Biochemist: The target is the cell envelope integrity TolA C-terminal domain-containing protein from Photobacterium leiognathi.

Target sequence: MTQYSGVYMRLLREEMGNLSAYLGSECSLNMHLSDKGLVERVEMQSQSKLCRVAFNAIWEIAFFPLPADKQDADKLRDVKLLVSPQ

Starting minibinder: FPLFNERDVQRQNRLLGRDAERIAREEASEEEAVRRIERVVYRRLVEAYGERLLEDPEEGRDFFEFLLRFARKVIAVERAQ

A model of the two together, with the target as the first chain:
Amino acid sequence: MTQYSGVYMRLLREEMGNLSAYLGSECSLNMHLSDKGLVERVEMQSQSKLCRVAFNAIWEIAFFPLPADKQDADKLRDVKLLVSPQ
Amino acid sequence: FPLFNERDVQRQNRLLGRDAERIAREEASEEEAVRRIERVVYRRLVEAYGERLLEDPEEGRDFFEFLLRFARKVIAVERAQ
Repeated sequence: MTQYSGVYMRLLREEMGNLSAYLGSECSLNMHLSDKGLVERVEMQSQSKLCRVAFNAIWEIAFFPLPADKQDADKLRDVKLLVSPQ
Repeated sequence: FPLFNERDVQRQNRLLGRDAERIAREEASEEEAVRRIERVVYRRLVEAYGERLLEDPEEGRDFFEFLLRFARKVIAVERAQ
């Protein structure tokens, strides 16, 4: 779980780009993936502009990597992501 | 997308994911699949959001392109297997 959550966050940060306007803000999202890693659903914890940026970025990425181990892959199909620009 | 909220994005991309997978399998080439999905995206936007598209046509185009990028990625992945 921990090694893939870092990969997902890296992909998300790369897609979102410069978040200096949102320093000190925080957004929590739940992401649900198909068995092929395709984004199927994203749930935002708030309606902030930061959350909207992250929400759109997840859908833009479209596919997130899943590990080859099926048990690990099933655990990573439903993941919580925390965006906290520093 | 001020005129298109998170429910709009999620609903359309979920439906387009299904359409894109089907179309990728049905069409002989990726080019034909892309042309077909472009028409599907256009039709869905007009039918669901026609009045909002008139309010801000530039945002409508941006939303169309956003949805199309998602659908094209699904087609590419599906045809690569």

Structural biologist: Every structure and outcome here is predicted, with nothing measured.

Biochemist: What happens with Arg69Glu in the binder?

Structural biologist: Arg69, on helix 3, forms a salt bridge with the target's Glu60. The candidate scores far below the parent sequence. Glutamate finds no steady contact, and the binder's Lys73 loses its own bridge to Glu60, probably reflecting repulsion between the acids.

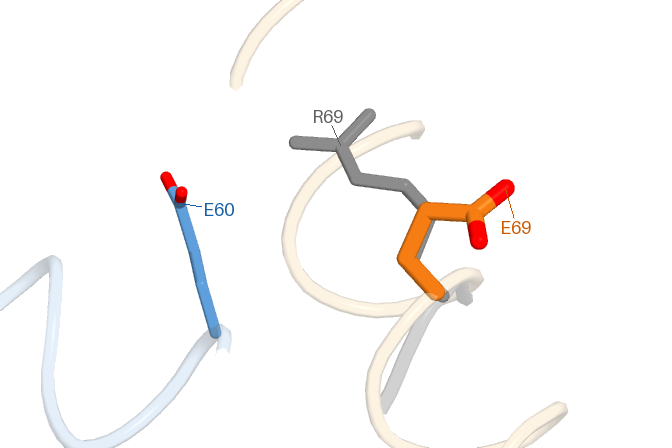
Arg69Glu beside target Glu60, with the old side chain gray, the new one orange and the target blue. Each close-up shows one of several predicted models, with close polar atoms joined by dashes; the text follows the consensus of the predictions, so the two can differ.

Biochemist: And Asn13Val, on helix 1?

Structural biologist: Asn13 rests against the target's Trp59. With valine, the design scores far below the parent sequence. That contact survives, but binder Val9 leaves target Trp59 and binder Phe66 leaves target Asn56. Branching close to the backbone may fit this helical site poorly.

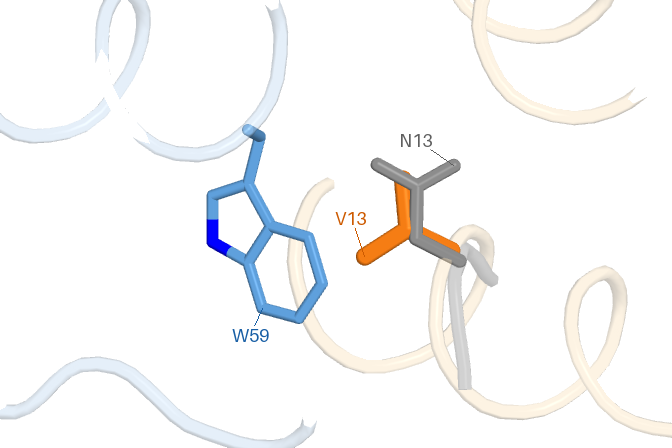
Asn13Val beside target Trp59.

Biochemist: What does Arg69His do?

Structural biologist: It replaces the arginine paired with target Glu60, and scores below the parent sequence. Histidine touches Glu60 without a salt bridge. Binder Lys73 also loses its bridge, though it gains a hydrogen bond to the backbone of target Ile61. A shorter, mostly neutral side chain seems a poor partner for this acid.

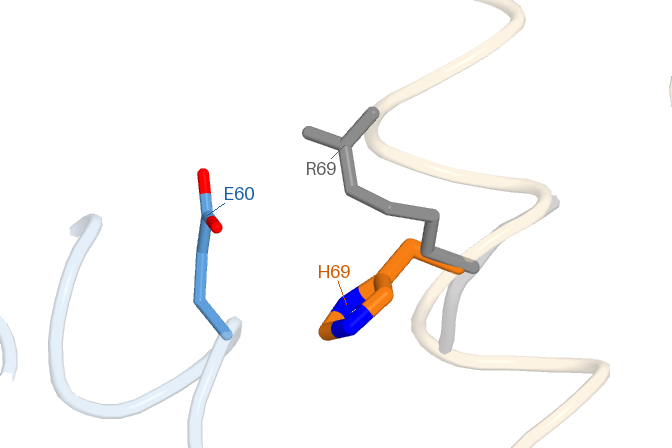
Arg69His beside target Glu60.

Biochemist: How about Arg69Lys?

Structural biologist: Here the arginine facing target Glu60 becomes another cation. The result scores below the parent sequence. Lysine keeps the salt bridge but not the close packing, and binder Lys73 again loses its bridge. Arginine's broad guanidinium group apparently offers something beyond charge.

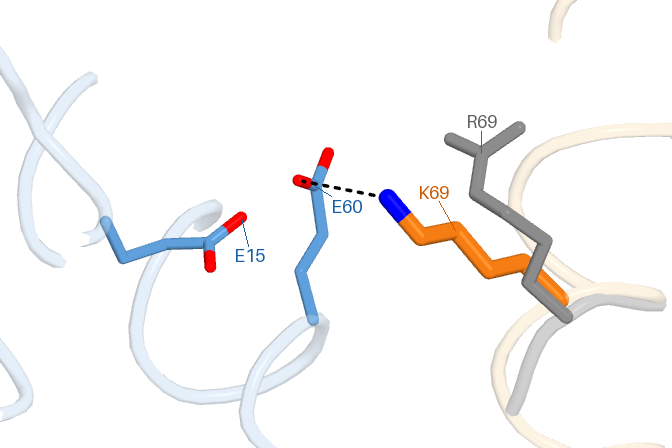
Arg69Lys with target Glu15 and Glu60.

Biochemist: What comes of Phe66Val?

Structural biologist: Phe66, on helix 3, lies against the target's Asn56, Trp59 and Glu60. Valine scores below the parent sequence. It makes no lasting contact, and the interface shifts: binder Glu6, Gln10 and Lys73 gain contacts, while binder Val9 loses target Phe55 and Trp59. Valine is probably too small to replace the ring.

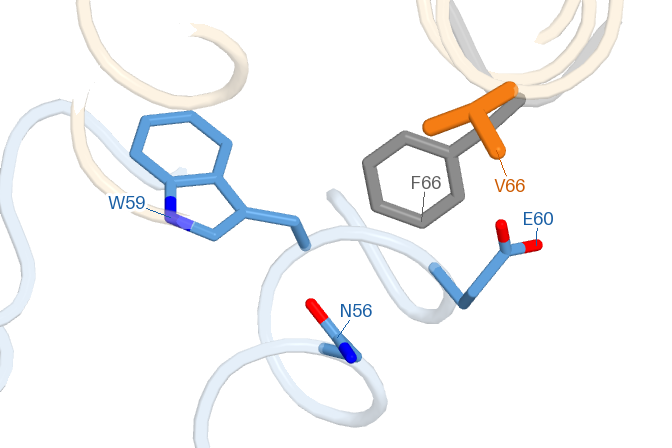
Phe66Val with target Asn56, Trp59 and Glu60.

Biochemist: And Val77Pro, further along helix 3?

Structural biologist: Val77 touches the target's Phe63. This candidate scores below the parent sequence. Proline still reaches Phe63, but binder Val74 no longer does, and binder Glu78 loses its salt bridge to target Lys36. Proline cannot donate a backbone hydrogen bond, so it likely distorts the helix.

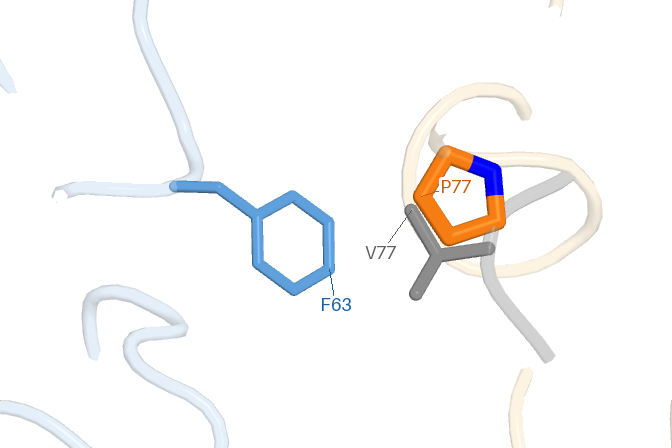
Val77Pro beside target Phe63.

Biochemist: How does Gln10Arg fare?

Structural biologist: Gln10, on helix 1, sits against target Arg41 and Trp59 and hydrogen-bonds to the backbone of target Val42. Arginine scores far below the parent sequence. The binder's placement becomes too uncertain to read contacts from. Extra bulk and positive charge beside Arg41 are plausible causes.

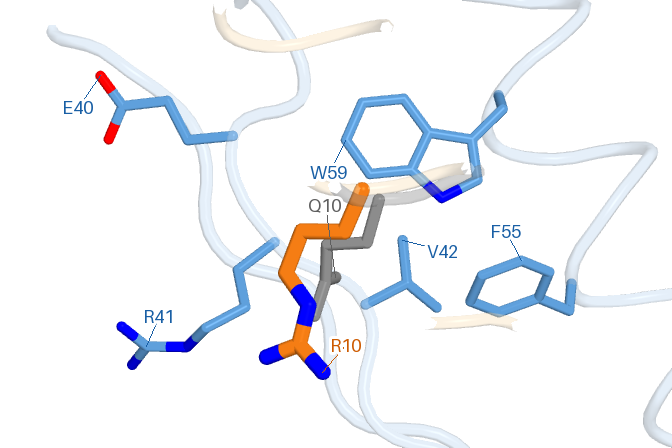
Gln10Arg with target Arg41, Val42 and Trp59.

Biochemist: What about Arg14Gln?

Structural biologist: Arg14, also on helix 1, leans on the target's Glu40 without a salt bridge. The mutation scores above the parent sequence and is carried forward. Gln14 hydrogen-bonds to the backbone of Glu40, suggesting that an amide suits this exposed strand better than a long cation does.

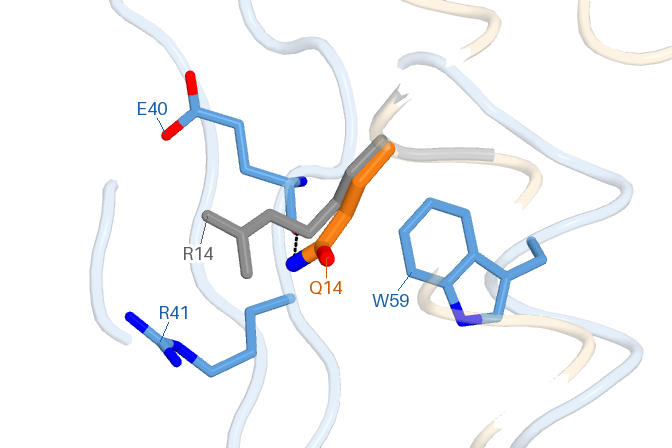
Arg14Gln with target Glu40, Arg41 and Trp59.

Biochemist: On that background, what does Gln10Glu do?

Structural biologist: It puts an acid where glutamine meets target Arg41, Trp59 and the Val42 backbone. The candidate scores about level with the parent sequence, so Gln10 stays. Glutamate still touches Arg41 and Trp59 but loses the hydrogen bond, while binder Glu6 reaches target Arg52. Attraction to Arg41 might offset the loss.

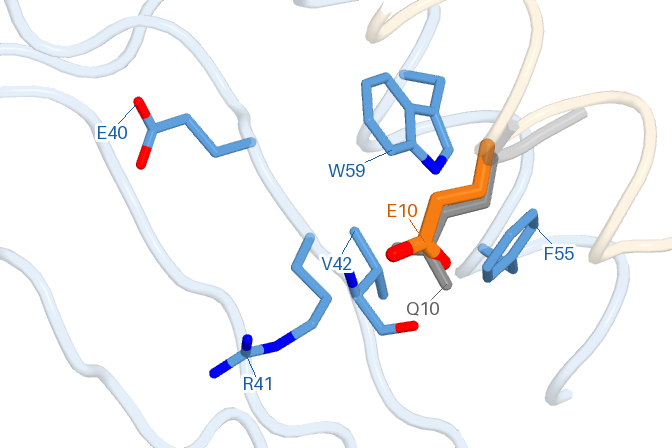
Gln10Glu with target Arg41, Val42 and Trp59.

Biochemist: And Gln10Asp?

Structural biologist: The same glutamine, spanning target Arg41, Val42 and Trp59, becomes a shorter acid. This scores far below the parent sequence. Aspartate keeps Arg41 and the backbone bond but loses Trp59, which binder Phe66 now touches. Holding a charge on so short a side chain may be the difficulty, though the contacts do not settle it.

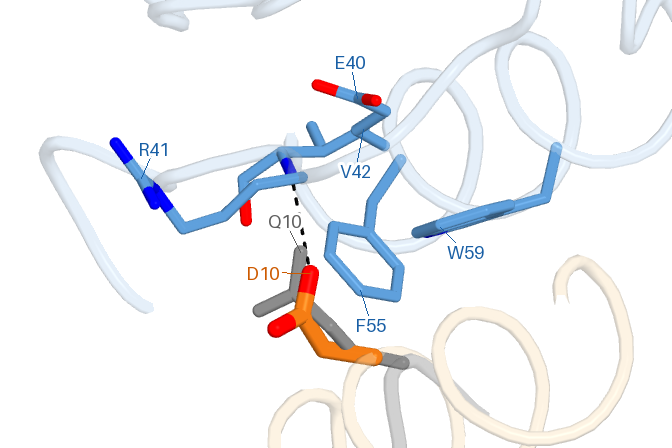
Gln10Asp with target Arg41, Val42 and Trp59.

Biochemist: What happens with Phe70Trp?

Structural biologist: Phe70, on helix 3, nestles among the target's Leu38, Trp59 and Ala62. Tryptophan scores far below the parent sequence. It keeps those neighbours and adds target Val39, but binder Val74 loses target Phe63. The larger ring may crowd the site and displace the helix.

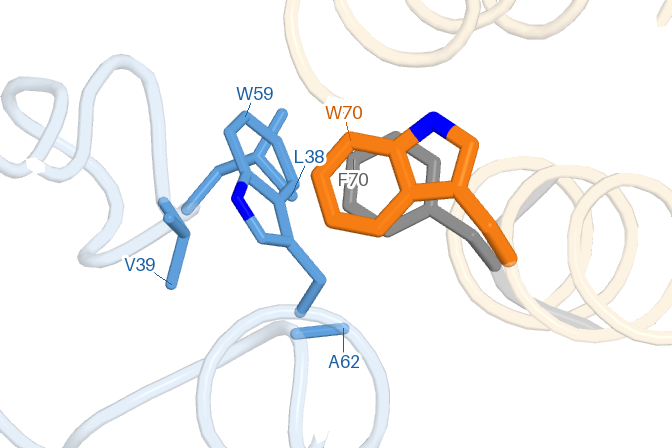
Phe70Trp with target Leu38, Val39, Trp59 and Ala62.

Biochemist: How about Asn13Met?

Structural biologist: This changes the asparagine lying against target Trp59. The candidate scores above the parent sequence, and Met13 is kept alongside Gln14. Methionine also meets Trp59, which gains contact with binder Phe66 and loses it with binder Val9, while binder Gln10 settles against target Val42. A flexible, unbranched hydrophobic chain probably suits both the indole ring and the helix better than valine does.

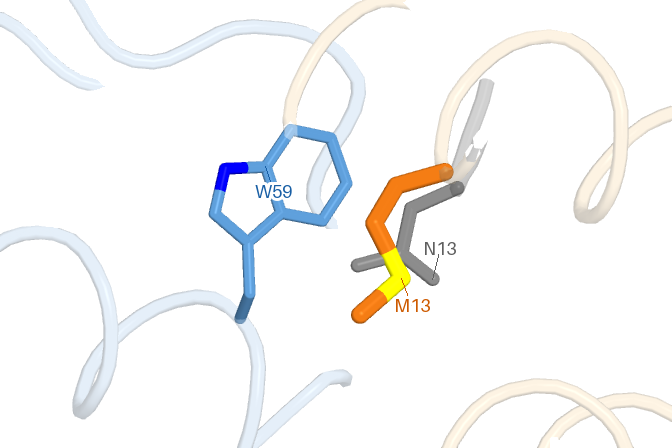
Asn13Met beside target Trp59.

Biochemist: What does Phe1Thr do?

Structural biologist: Phe1, in the binder's N-terminal loop, only grazes the target's Arg52 and Asn56. Threonine scores above the parent sequence and is retained. It has no stable target contact, although binder Val9 returns to target Trp59. The effect may be indirect, and the contacts do not clearly explain it.

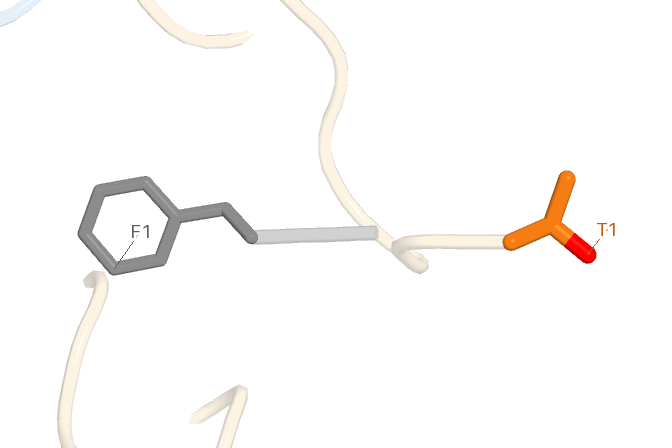
Phe1Thr, with the old binder laid onto the new pose and no target residue near enough to draw.

Biochemist: With those mutations in place, how does Arg69Lys fare?

Structural biologist: Arg69 still bridges to target Glu60. Here lysine scores far below the parent sequence. It both touches and pairs with Glu60, yet binder Lys73 loses its bridge and binder Gln10 loses a contact with target Phe55. Arginine may be what allows Lys73 to share the acid.

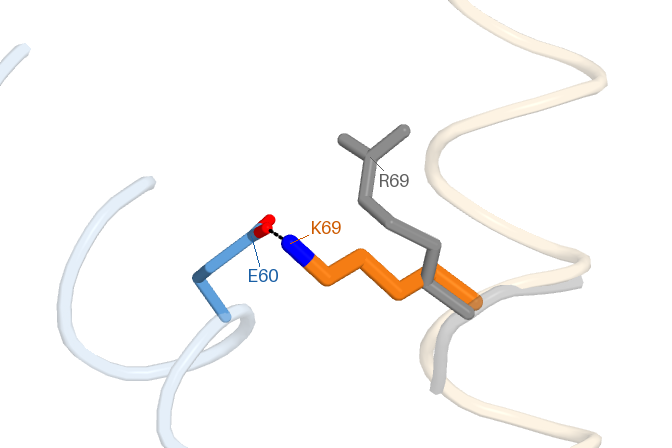
Arg69Lys beside target Glu60.

Biochemist: And Arg69Asn?

Structural biologist: Exchanging the partner of target Glu60 for a short amide gives a candidate that scores far below the parent sequence. Asparagine scarcely reaches Glu60, and the bridge from binder Lys73 disappears again. Binder Val9 and Gln10 also lose target Trp59 and Phe55, respectively. Asparagine seems to lack both the reach and the charge.

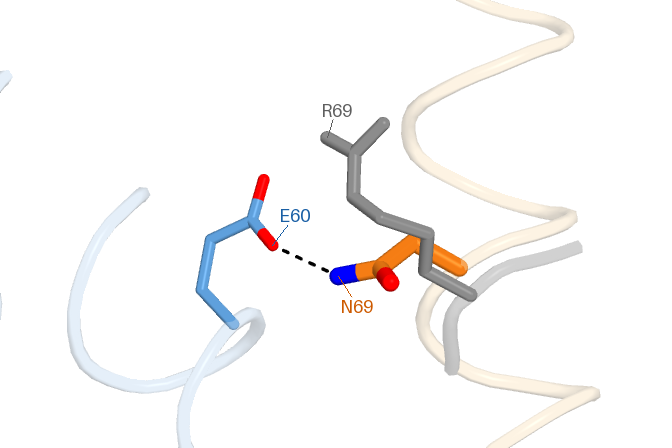
Arg69Asn beside target Glu60.

Biochemist: What comes of Phe70Asn?

Structural biologist: It removes the ring seated among target Leu38, Trp59 and Ala62, and the design scores far below the parent sequence. Asparagine hydrogen-bonds to the Trp59 backbone but gives up the nonpolar contacts. Binder Val77 and Glu78 gain contacts, while binder Val74 loses target Phe63. A polar bond likely cannot compensate for an underfilled hydrophobic patch.

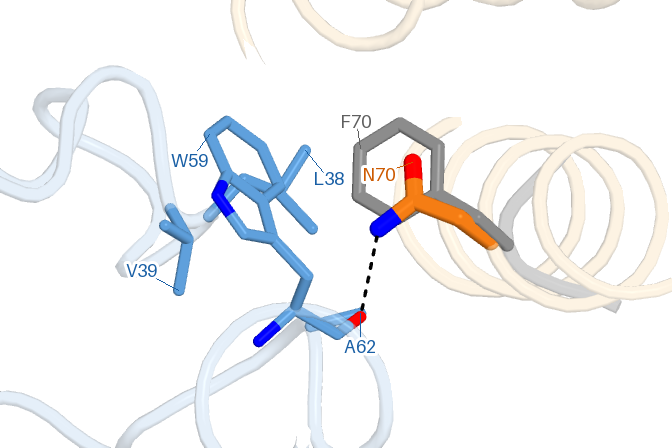
Phe70Asn with target Leu38, Val39, Trp59 and Ala62.

Biochemist: What about Gln10Glu in the current parent sequence?

Structural biologist: Gln10 now touches target Arg41, Val42, Phe55 and Trp59, and bonds to the Val42 backbone. Glutamate again scores roughly even and is not adopted. It retains Arg41, Trp59 and the hydrogen bond, but no longer nestles against Val42 or Phe55. The charge appears tolerable at glutamine's length.

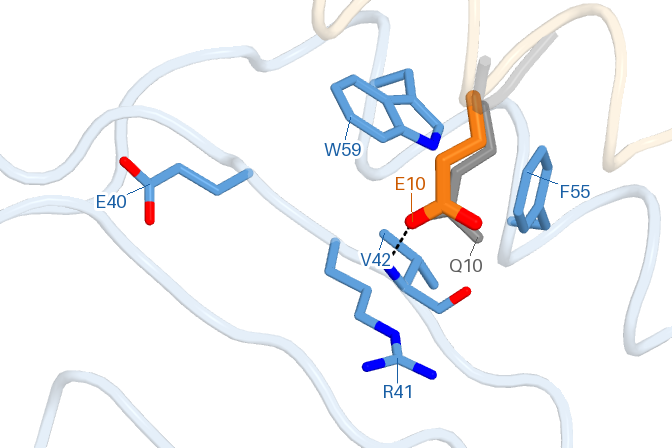
Gln10Glu with target Arg41, Val42, Phe55 and Trp59.

Biochemist: And Gln10Asn?

Structural biologist: This shortens the amide at that same site by the target's Val42. It scores about level with the parent sequence, which stays unchanged. Asparagine keeps target Arg41, Phe55 and the backbone bond, but loses Trp59 and the packing against Val42. New hydrogen bonds join the backbone of binder Phe4 to target Arg52, and binder Glu6 to the backbone of target Met44. Shortening or negative charge alone thus seems acceptable, whereas aspartate combines them, although it was assessed in an earlier parent sequence.

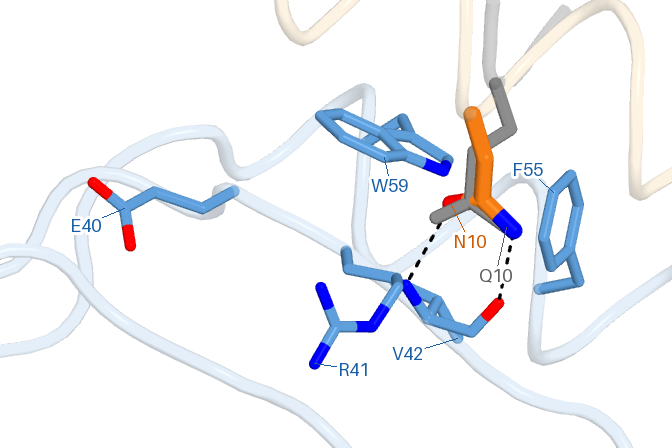
Gln10Asn with target Arg41, Val42, Phe55 and Trp59.

Biochemist: Which design is best overall?

Structural biologist: The one carrying Arg14Gln, Asn13Met and Phe1Thr. It scores far above the starting design, and its interface is confidently predicted.

Final sequence: TPLFNERDVQRQMQLLGRDAERIAREEASEEEAVRRIERVVYRRLVEAYGERLLEDPEEGRDFFEFLLRFARKVIAVERAQ

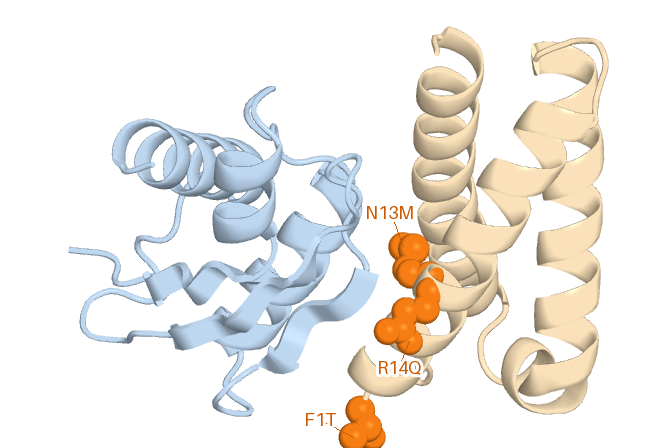
The final complex, with the target pale blue, the binder pale orange and the side chains from Phe1Thr, Asn13Met and Arg14Gln as orange spheres.

Biochemist: So what does this target want from a binder?

Structural biologist: The predictions favor a hydrophobic centre around the target's Trp59, with polar contacts at its edges. On binder helix 1, Val9 and an unbranched Met13 cover that ring, while Gln10 and Gln14 hydrogen-bond to the target's strand backbone at Val42 and Glu40. Binder Glu6 meets target Met44, Gln47 and Phe55. Binder position 10 also accepts glutamate or asparagine, and position 1 does better with threonine than phenylalanine, for unclear reasons.

On binder helix 3, they favor phenylalanine at 66 and 70, and arginine at 69, sharing target Glu60 with binder Lys73. Every replacement tried at 69 costs the Lys73 salt bridge. Further along, binder Val74 and Val77 cover target Phe63, and binder Glu78 pairs with target Lys36.

The binder changes they disfavor are arginine or aspartate at 10, valine at 13 or 66, a larger ring or a small polar residue at 70, proline at 77, and replacing Arg69, even with lysine.